# Designing a minibinder against ApaG

The binder covers a face of the Co2+/Mg2+ efflux protein ApaG, from a Myxococcales bacterium, that is built mainly of strands and their neighboring loops. Aromatic and aliphatic side chains share this surface with polar and charged ones.

Target sequence: MSRRQHGILVTARAQYIPEQSDPAQHRWFFAYRVRILNQGHFPAKVLRRHWVISNGRGEVEEIEGEGVIGATPWLPPTAAFEYTSFCPLPTPNGMMRGGLSLVRDDGQEFQVEIPAFELVSSEELLQ

Starting binder: RNEGSESEEEREYILGAFRIVYRDWRKQGFEPSDEAFLESVLSDHPFMRPYRDDLREVQREEQ

Structure prediction before any mutation:
């Protein structure tokens, strides 16, 4: 079975922010940056986000919402949209993965994956 | 802690976290819709909802 390519590239990475963390209170703060690049030939609009977040205790949280950080960006060909958000964890490690829903100018909706990325605290690495 | 009470430490944590991402959001060249950004954050982080008015104040401070 073939998969249709949509021309949208999504990348994401996290950064541990120790000055916003308090491991003694089981608070690890991560910022994450997402980049959405339209490599296709048609414009597309980002409509919704979906995240699956797991922590070091094996607990899983799912998030769904409209837009990305309050925006529904319109991406003509070659355009990119980048944003930063955050993910607090009760553990020094975790993982995020997800997807975006988009729509073309002809009304056709499609989904793209956000590749999994790890949330790793530098304090965990030192210990 | 008292039932339903929020610690000042938790409040400072929440406001600091929000400020970091709000500042970055403003740098990206969007005209911020403060309400849309705030609601997106609260949708992702329901535990922050009791601090909605405090978070609005952070947005005003960053103008």
């Amino acid at each position: 079975m073939s998969r249709r390519q949509h021309g949208i590239l999504v990348t994401a990475r996290a950064q541990y922010i120790p000055e916003q963390s308090d491991p003694a209170q089981h608070r690890w703060f991560f910022a994450y940056r997402v980049r959405i690049l339209n490599q296709g030939h048609f414009p597309a609009k980002v409509l919704r986000r979906h995240w699956v977040i797991s922590n070091g205790r094996g607990e899983v949280e799912e998030i769904e919402g409209e837009g990305v950080i309050g925006a529904t960006p319109w991406l003509p060909p070659t355009a990119a949209f980048e944003y930063t958000s955050f993910c607090p964890l009760p553990t020094p490690n975790g993982m995020m993965r997800g997807g975006l829903s988009l729509v073309r100018d002809d009304g056709q909706e499609f989904q793209v994956e956000i590749p999994a990325f790890e949330l790793v605290s530098s304090e965990e690495l030192l210990q | 802690r008292n039932e339903g009470s929020e610690s000042e430490e938790e409040r400072e944590y929440i406001l600091g976290a929000f400020r970091i991402v709000y500042r970055d959001w403003r740098k990206q060249g969007f005209e911020p819709s403060d309400e849309a950004f705030l609601e997106s954050v609260l949708s992702d982080h329901p535990f922050m909802r009791p601090y909605r008015d405090d978070l609005r104040e952070v947005q005003r401070e960053e103008q």

The 63-residue binder meets the target with two helices and the loops that follow them. All structures and shifts in binding described here are computed from modelled interfaces, and none is measured. Each variant is made from, and compared with, the baseline, meaning the best design so far. Changes are always to the binder.

## 1. S43T + D44S

On helix 2, Ser43 grazes target Arg49, Glu64 and Gly65, while Asp44 forms a salt bridge with target Arg49 and rests against Ile63. What happens with threonine at 43 and serine at 44?

Result: Predicted affinity falls, and the starting design remains the baseline. Thr43 makes only glancing contacts. Ser44 still meets Ile63, but a hydrogen bond replaces the salt bridge. Losing the charge pair may be the cost, though the two changes are not separated.

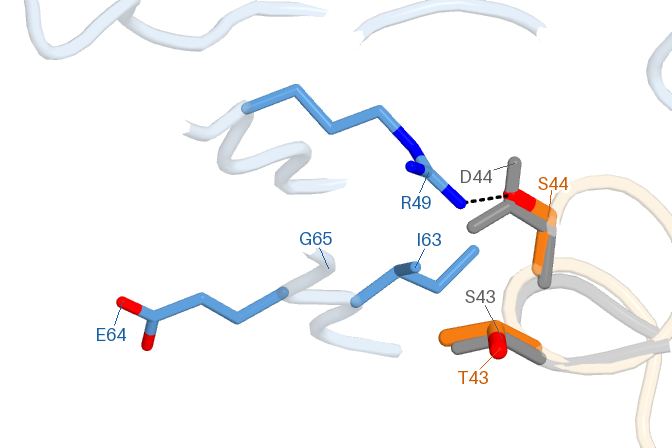
D44S and S43T beside target Arg49, Ile63, Glu64 and Gly65, with old side chains gray, new ones orange and target residues blue. Only one of the repeated predictions is pictured each time, with dashes for its possible hydrogen bonds; the text counts only contacts that most of the models share.

## 2. I20Q + A36R

Ile20 on helix 1 lies against target Gln20, and Ala36 on helix 2 just reaches target Gly70. How do glutamine and arginine compare?

Result: Predicted affinity is about the same, so neither is kept. The new glutamine still meets target Gln20, and Arg36 hydrogen-bonds to the Gly70 backbone. Elsewhere, gains and losses may cancel: binder Tyr13 gains a hydrogen bond, for example, while binder Asp24 loses one.

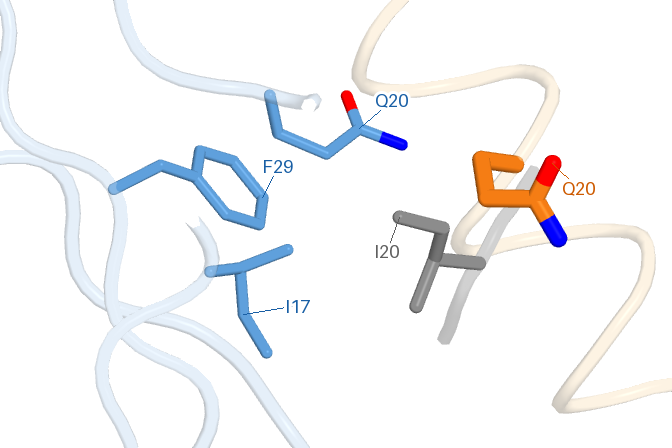
I20Q with target Ile17, Gln20 and Phe29.

## 3. E10V + D24N

On helix 1, Glu10 brushes target Arg27, while Asp24 makes a salt bridge to target Arg33 and a hydrogen bond to Thr84. What follows from replacing both acids with neutral residues?

Result: The variant is a poorer predicted binder and is dropped. Val10 still brushes Arg27, but Asn24 has no lasting contact, and binder Val21 leaves target Ser85. This stretch of helix may sit less snugly, although E10V could share the blame.

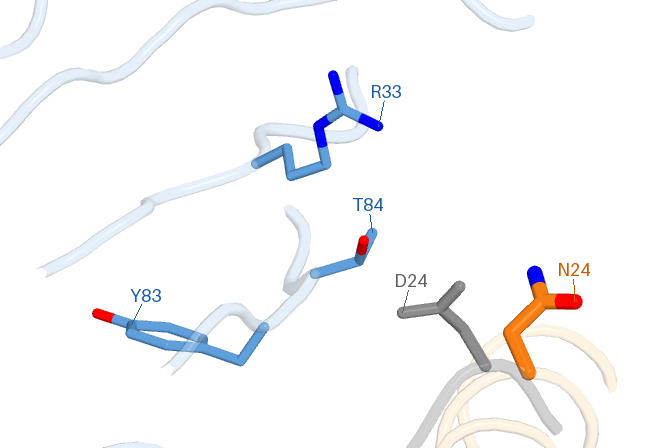
D24N with target Arg33, Tyr83 and Thr84.

## 4. F30H

Phe30, in the loop between the helices, leans on target Phe81. What does histidine do here?

Result: The calculation favors it, and F30H enters the baseline. His30 leans on the same Phe81, so the contacts do not explain the gain. A smaller, more polar ring may simply suit this loop position.

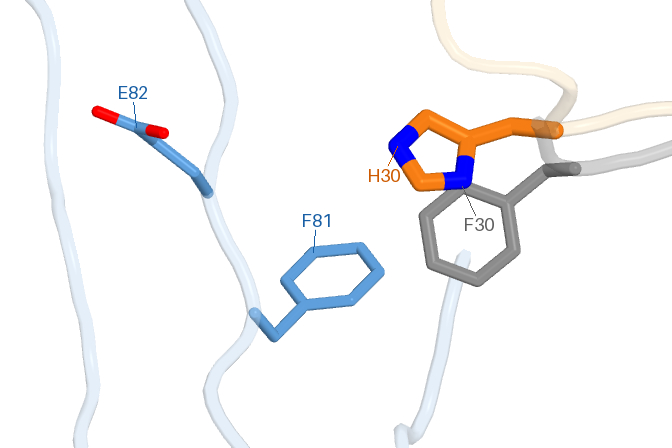
F30H with target Phe81 and Glu82.

## 5. E9D

Glu9 on helix 1 sits near target Asp22, another negative charge. Does shortening the acid matter?

Result: The model sees little difference, and Glu9 stays. Asp9 gains a salt bridge to target Arg27 but remains close to Asp22, so continuing repulsion may limit the benefit.

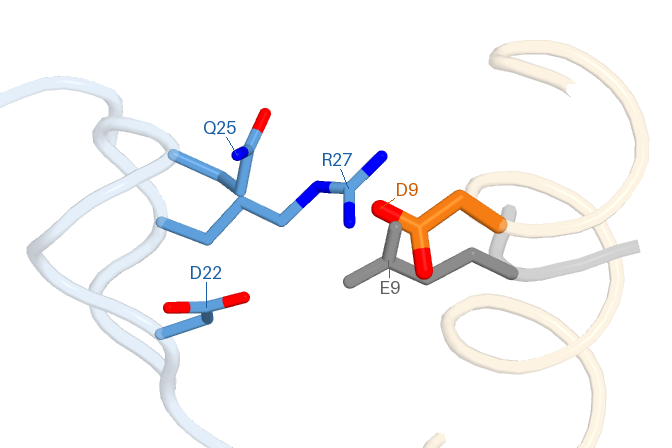
E9D with target Asp22, Gln25 and Arg27.

## 6. Y13F + A17S

On helix 1, Tyr13 lies against target Gln20, Arg27 and Phe29, and Ala17 also meets Phe29. What if position 13 loses a hydroxyl and position 17 gains one?

Result: Predicted affinity rises, and both changes are carried forward. Phe13 nestles among target Arg27, Phe29 and Pro88, keeping its backbone hydrogen bond to Gln20. Ser17 hydrogen-bonds to target Gln20 and touches both Phe29 and Phe86. A closer fit to this largely nonpolar patch is a plausible reason, but neither change can be credited alone.

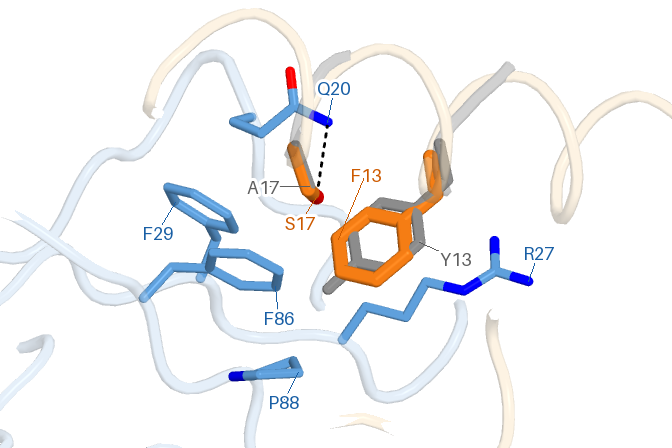
Y13F and A17S with target Gln20, Arg27, Phe29, Phe86 and Pro88.

## 7. D44F

Asp44 on helix 2 pairs with target Arg49 and touches Ile63. How does an aromatic ring fare in its place?

Result: The calculation strongly disfavors it, and Asp44 stays. Phe44 presses against target Arg49, Trp51 and Ile63, but the salt bridge disappears, as does the hydrogen bond from the backbone of binder Ser40 to Arg49. Added nonpolar contact apparently cannot replace the polar arrangement around this arginine.

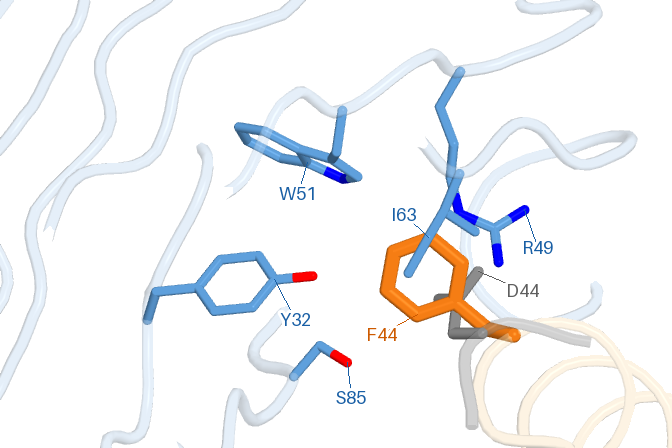
D44F with target Tyr32, Arg49, Trp51, Ile63 and Ser85.

## 8. E10D + D24E

Glu10 on helix 1 only grazes target Arg27, while Asp24 bonds with target Arg33 and Thr84. What happens when the two acids trade lengths?

Result: The variant is about as likely to bind, by the model, and the baseline holds. Asp10 forms a salt bridge with Arg27. Glu24 keeps the bridge to Arg33 and rests on Thr84 without the hydrogen bond. Both sites seem to accept either length, unless opposing effects cancel.

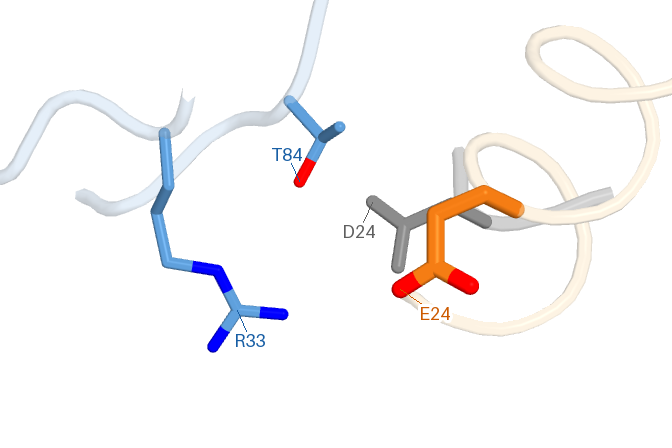
D24E with target Arg33 and Thr84.

## 9. E9F + D44E

Glu9 on helix 1 now skims target Gln25 and Arg27, and Asp44 on helix 2 engages target Arg49 and Ile63. What do a ring at 9 and a longer acid at 44 bring?

Result: Predicted affinity falls sharply, so both are discarded. Phe9 lies against Gln25, and Glu44 retains the salt bridge and the Ile63 contact, leaving no obvious explanation. The longer acid may fit with strain, or the ring may be ill suited to a polar loop of the target.

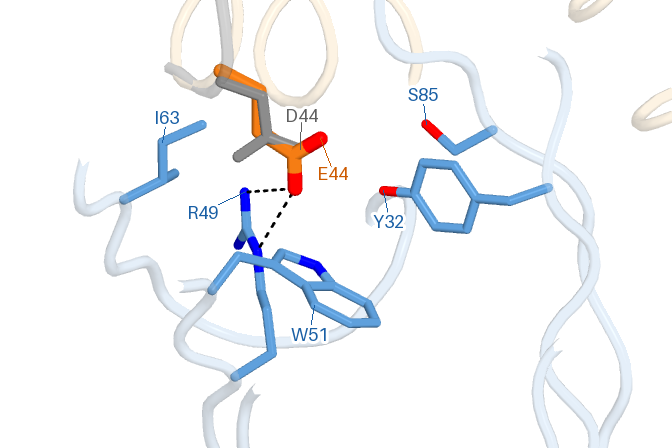
D44E with target Tyr32, Arg49, Trp51, Ile63 and Ser85.

## 10. E9R + I20F

On helix 1, Glu9 has only slight contact with target Gln25 and Arg27, while Ile20 rests on target Gln20 and Phe29. What comes of reversing the charge at 9 and placing a ring at 20?

Result: This is a better predicted binder and becomes the baseline. Arg9 forms a salt bridge with target Asp22 and lies along Gln25. Phe20 spreads over target Ile17, Gln20, Phe29 and Ala31. Charge pairing, broader packing or both probably outweigh the hydrogen bonds to target Gln20 that binder Phe13 and Ser17 give up.

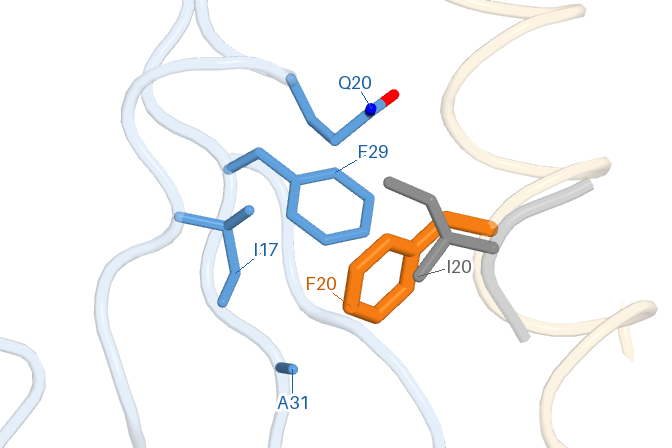
I20F with target Ile17, Gln20, Phe29 and Ala31.

## 11. A36F + S43P

On helix 2, Ala36 lightly touches target Gly70, and Ser43 skims target Arg49, Glu64 and Gly65. How are phenylalanine and proline received?

Result: By the model, the variant is much less likely to bind, and it is set aside. Phe36 covers target Gly70 and Ala71, Pro43 grazes target Ile63 and Glu64, and binder Trp25 and His45 lose contact with target Ile69 and Pro88, respectively. Proline lacks the backbone NH that a helix uses for hydrogen bonding and may distort helix 2, though the bulky ring could also shift the binder.

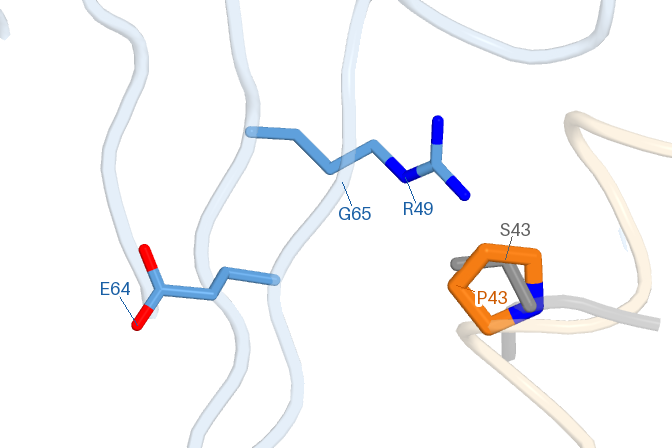
S43P with target Arg49, Glu64 and Gly65.

## 12. R9K + F20L

On helix 1, Arg9 pairs with target Asp22, and Phe20 spans target Ile17, Gln20, Phe29 and Ala31. How do another basic residue and another nonpolar one compare?

Result: The calculation disfavors the pair, leaving the baseline in place. Lys9 touches target Gln25 but makes no salt bridge, and Leu20 reaches only Phe29. Shape and reach appear to matter beyond chemical class at one or both positions.

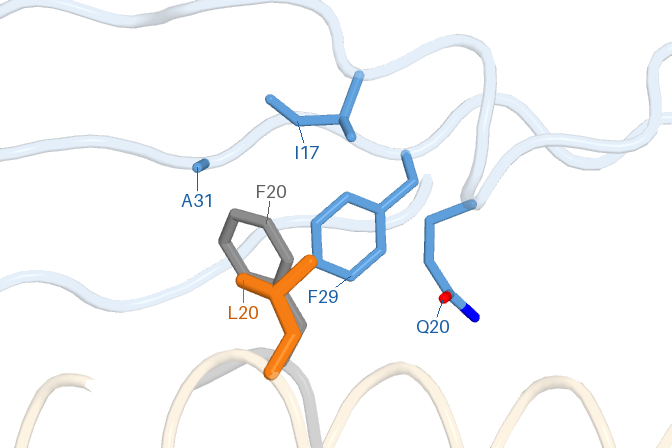
F20L with target Ile17, Gln20, Phe29 and Ala31.

## 13. N2L

Asn2, at the start of helix 1, has no lasting contact with the target. What is the effect of leucine?

Result: Predicted affinity hardly moves, and the change is not kept. Leu2 also makes no stable contact, which probably explains the indifference.

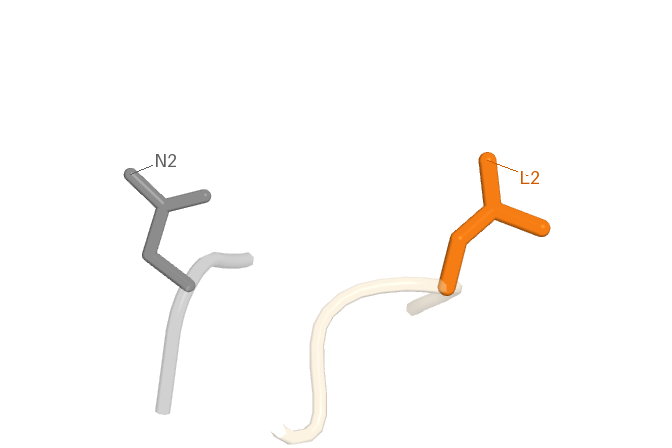
N2L, with the old binder laid onto the new pose and no target residue near enough to draw.

## 14. D24Q

Asp24 on helix 1 holds a salt bridge to target Arg33 and a hydrogen bond to Thr84. What if a longer, neutral amide replaces it?

Result: The calculation has no clear preference, so Asp24 remains. Gln24 loses both bonds but rests against Thr84. The salt bridge therefore seems dispensable. Keeping some contact, as glutamate and glutamine do and asparagine does not, may matter more.

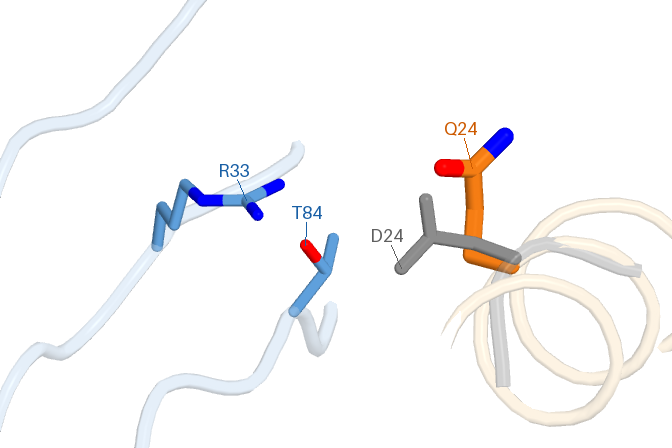
D24Q with target Arg33 and Thr84.

## 15. P32V

Pro32, in the loop between the helices, sits against target Gly70 and Ala71. How does valine behave there?

Result: It gives a comparable predicted binder, and Pro32 stays. Val32 meets the same residues, suggesting that a compact nonpolar side chain is enough.

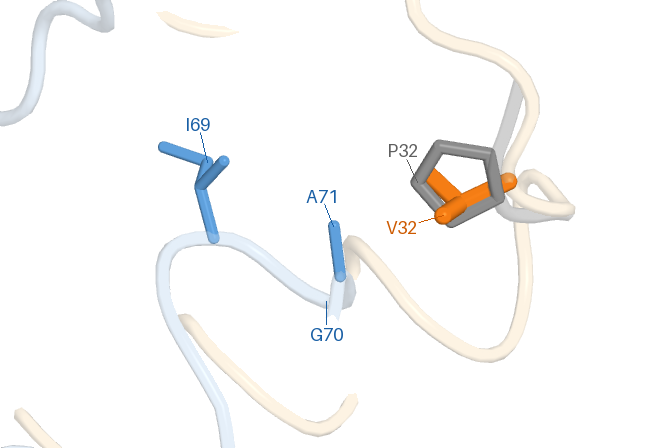
P32V with target Ile69, Gly70 and Ala71.

## 16. Q28H + F37I

Gln28 on helix 1 hydrogen-bonds to target Arg33, and Phe37 on helix 2 leans on target Ile69. What happens with histidine and isoleucine?

Result: Predicted affinity stays roughly level, and neither is adopted. His28 and Ile37 only graze those partners, so the original contacts probably contribute little.

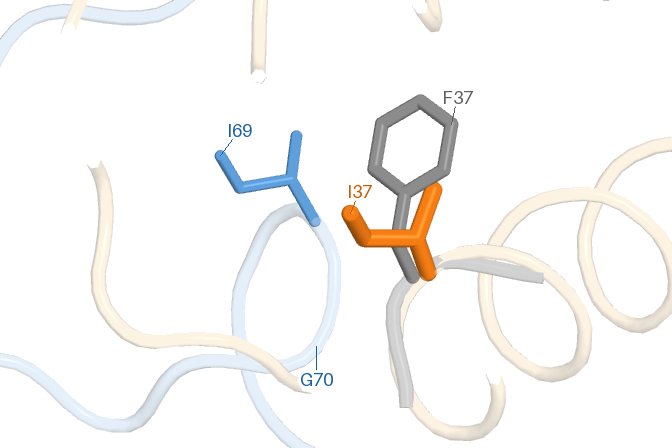
F37I with target Ile69 and Gly70.

## 17. M48L

Met48, in the loop after helix 2, lies against target Phe86. Does a shorter, branched side chain make a difference?

Result: The model finds binding about equally likely, and Met48 is retained. Leu48 scarcely reaches Phe86, but other binder residues also cover that ring, which may cushion the loss.

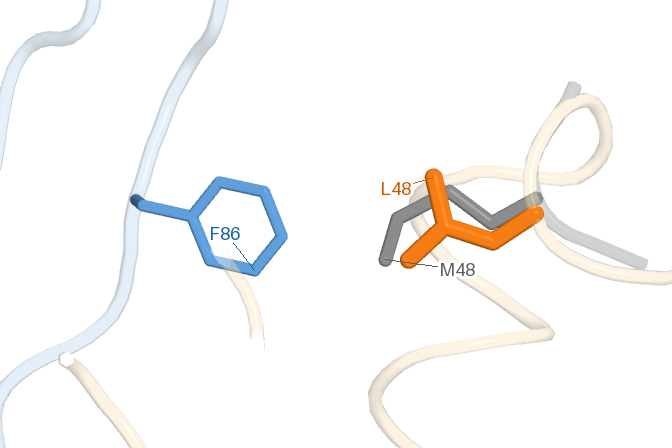
M48L with target Phe86.

## 18. G16E + P46T

Gly16 on helix 1 just touches target Gln20, and Pro46, in the loop after helix 2, brushes target Glu61. What do glutamate and threonine do?

Result: The variant is a far poorer predicted binder and is rejected. Glu16 only grazes Gln20, and Thr46 has no lasting contact. Binder Arg9, Ser17 and Phe20 lose their packing with target Gln25, Phe86 and Ala31, respectively. Added bulk may nudge helix 1, or removing proline may loosen the loop.

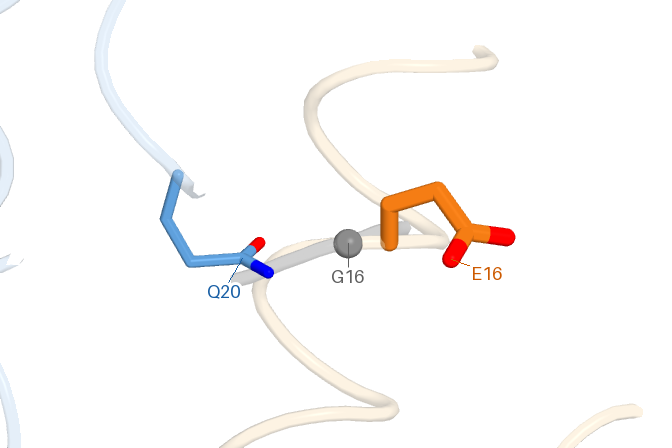
G16E with target Gln20.

## The resulting design

The best design is variant 10, carrying E9R + Y13F + A17S + I20F + F30H. It is a far better predicted binder than the start, and its interface is modelled with confidence.

Final binder: RNEGSESEREREFILGSFRFVYRDWRKQGHEPSDEAFLESVLSDHPFMRPYRDDLREVQREEQ

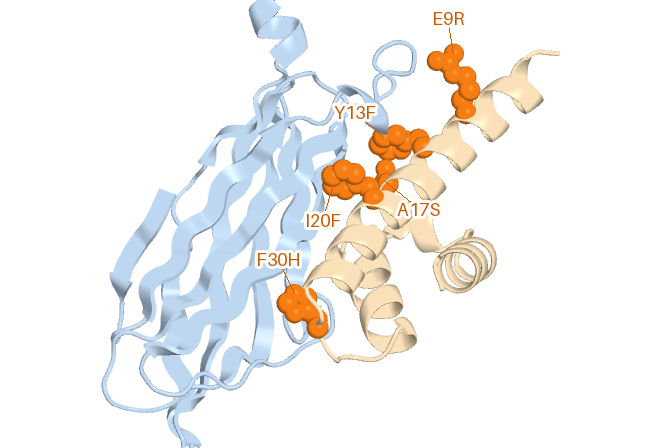
The whole final complex, with the target pale blue, the binder pale orange and side chains that differ from the start as orange spheres.

## What this target wants from a binder

The predictions favor nonpolar coverage of target Phe29, Phe86 and Pro88. Helix 1 supplies aromatic rings at 13 and 20, a small serine at 17 and valine at 21, supported by binder Val41, His45 and Phe47. Binder Trp25 covers target Ile69, and at loop position 30 histidine is preferred to phenylalanine beside target Phe81.

Among the charges, the model favors aspartate at 44 facing target Arg49 and arginine at 9 facing target Asp22. Every variant that replaces Asp44 loses predicted affinity, though only phenylalanine is tested alone. The preferences at 9, 13, 17 and 20 likewise rest on paired changes.

Binder positions 2, 28, 32, 37 and 48 tolerate the replacements tried, and 24 accepts aspartate, glutamate or glutamine. The predictions argue against a ring at 44 and, less certainly because each comes with a second change, against phenylalanine at 9 or 36, leucine at 20, asparagine at 24, proline within helix 2, glutamate at 16 and the removal of Pro46.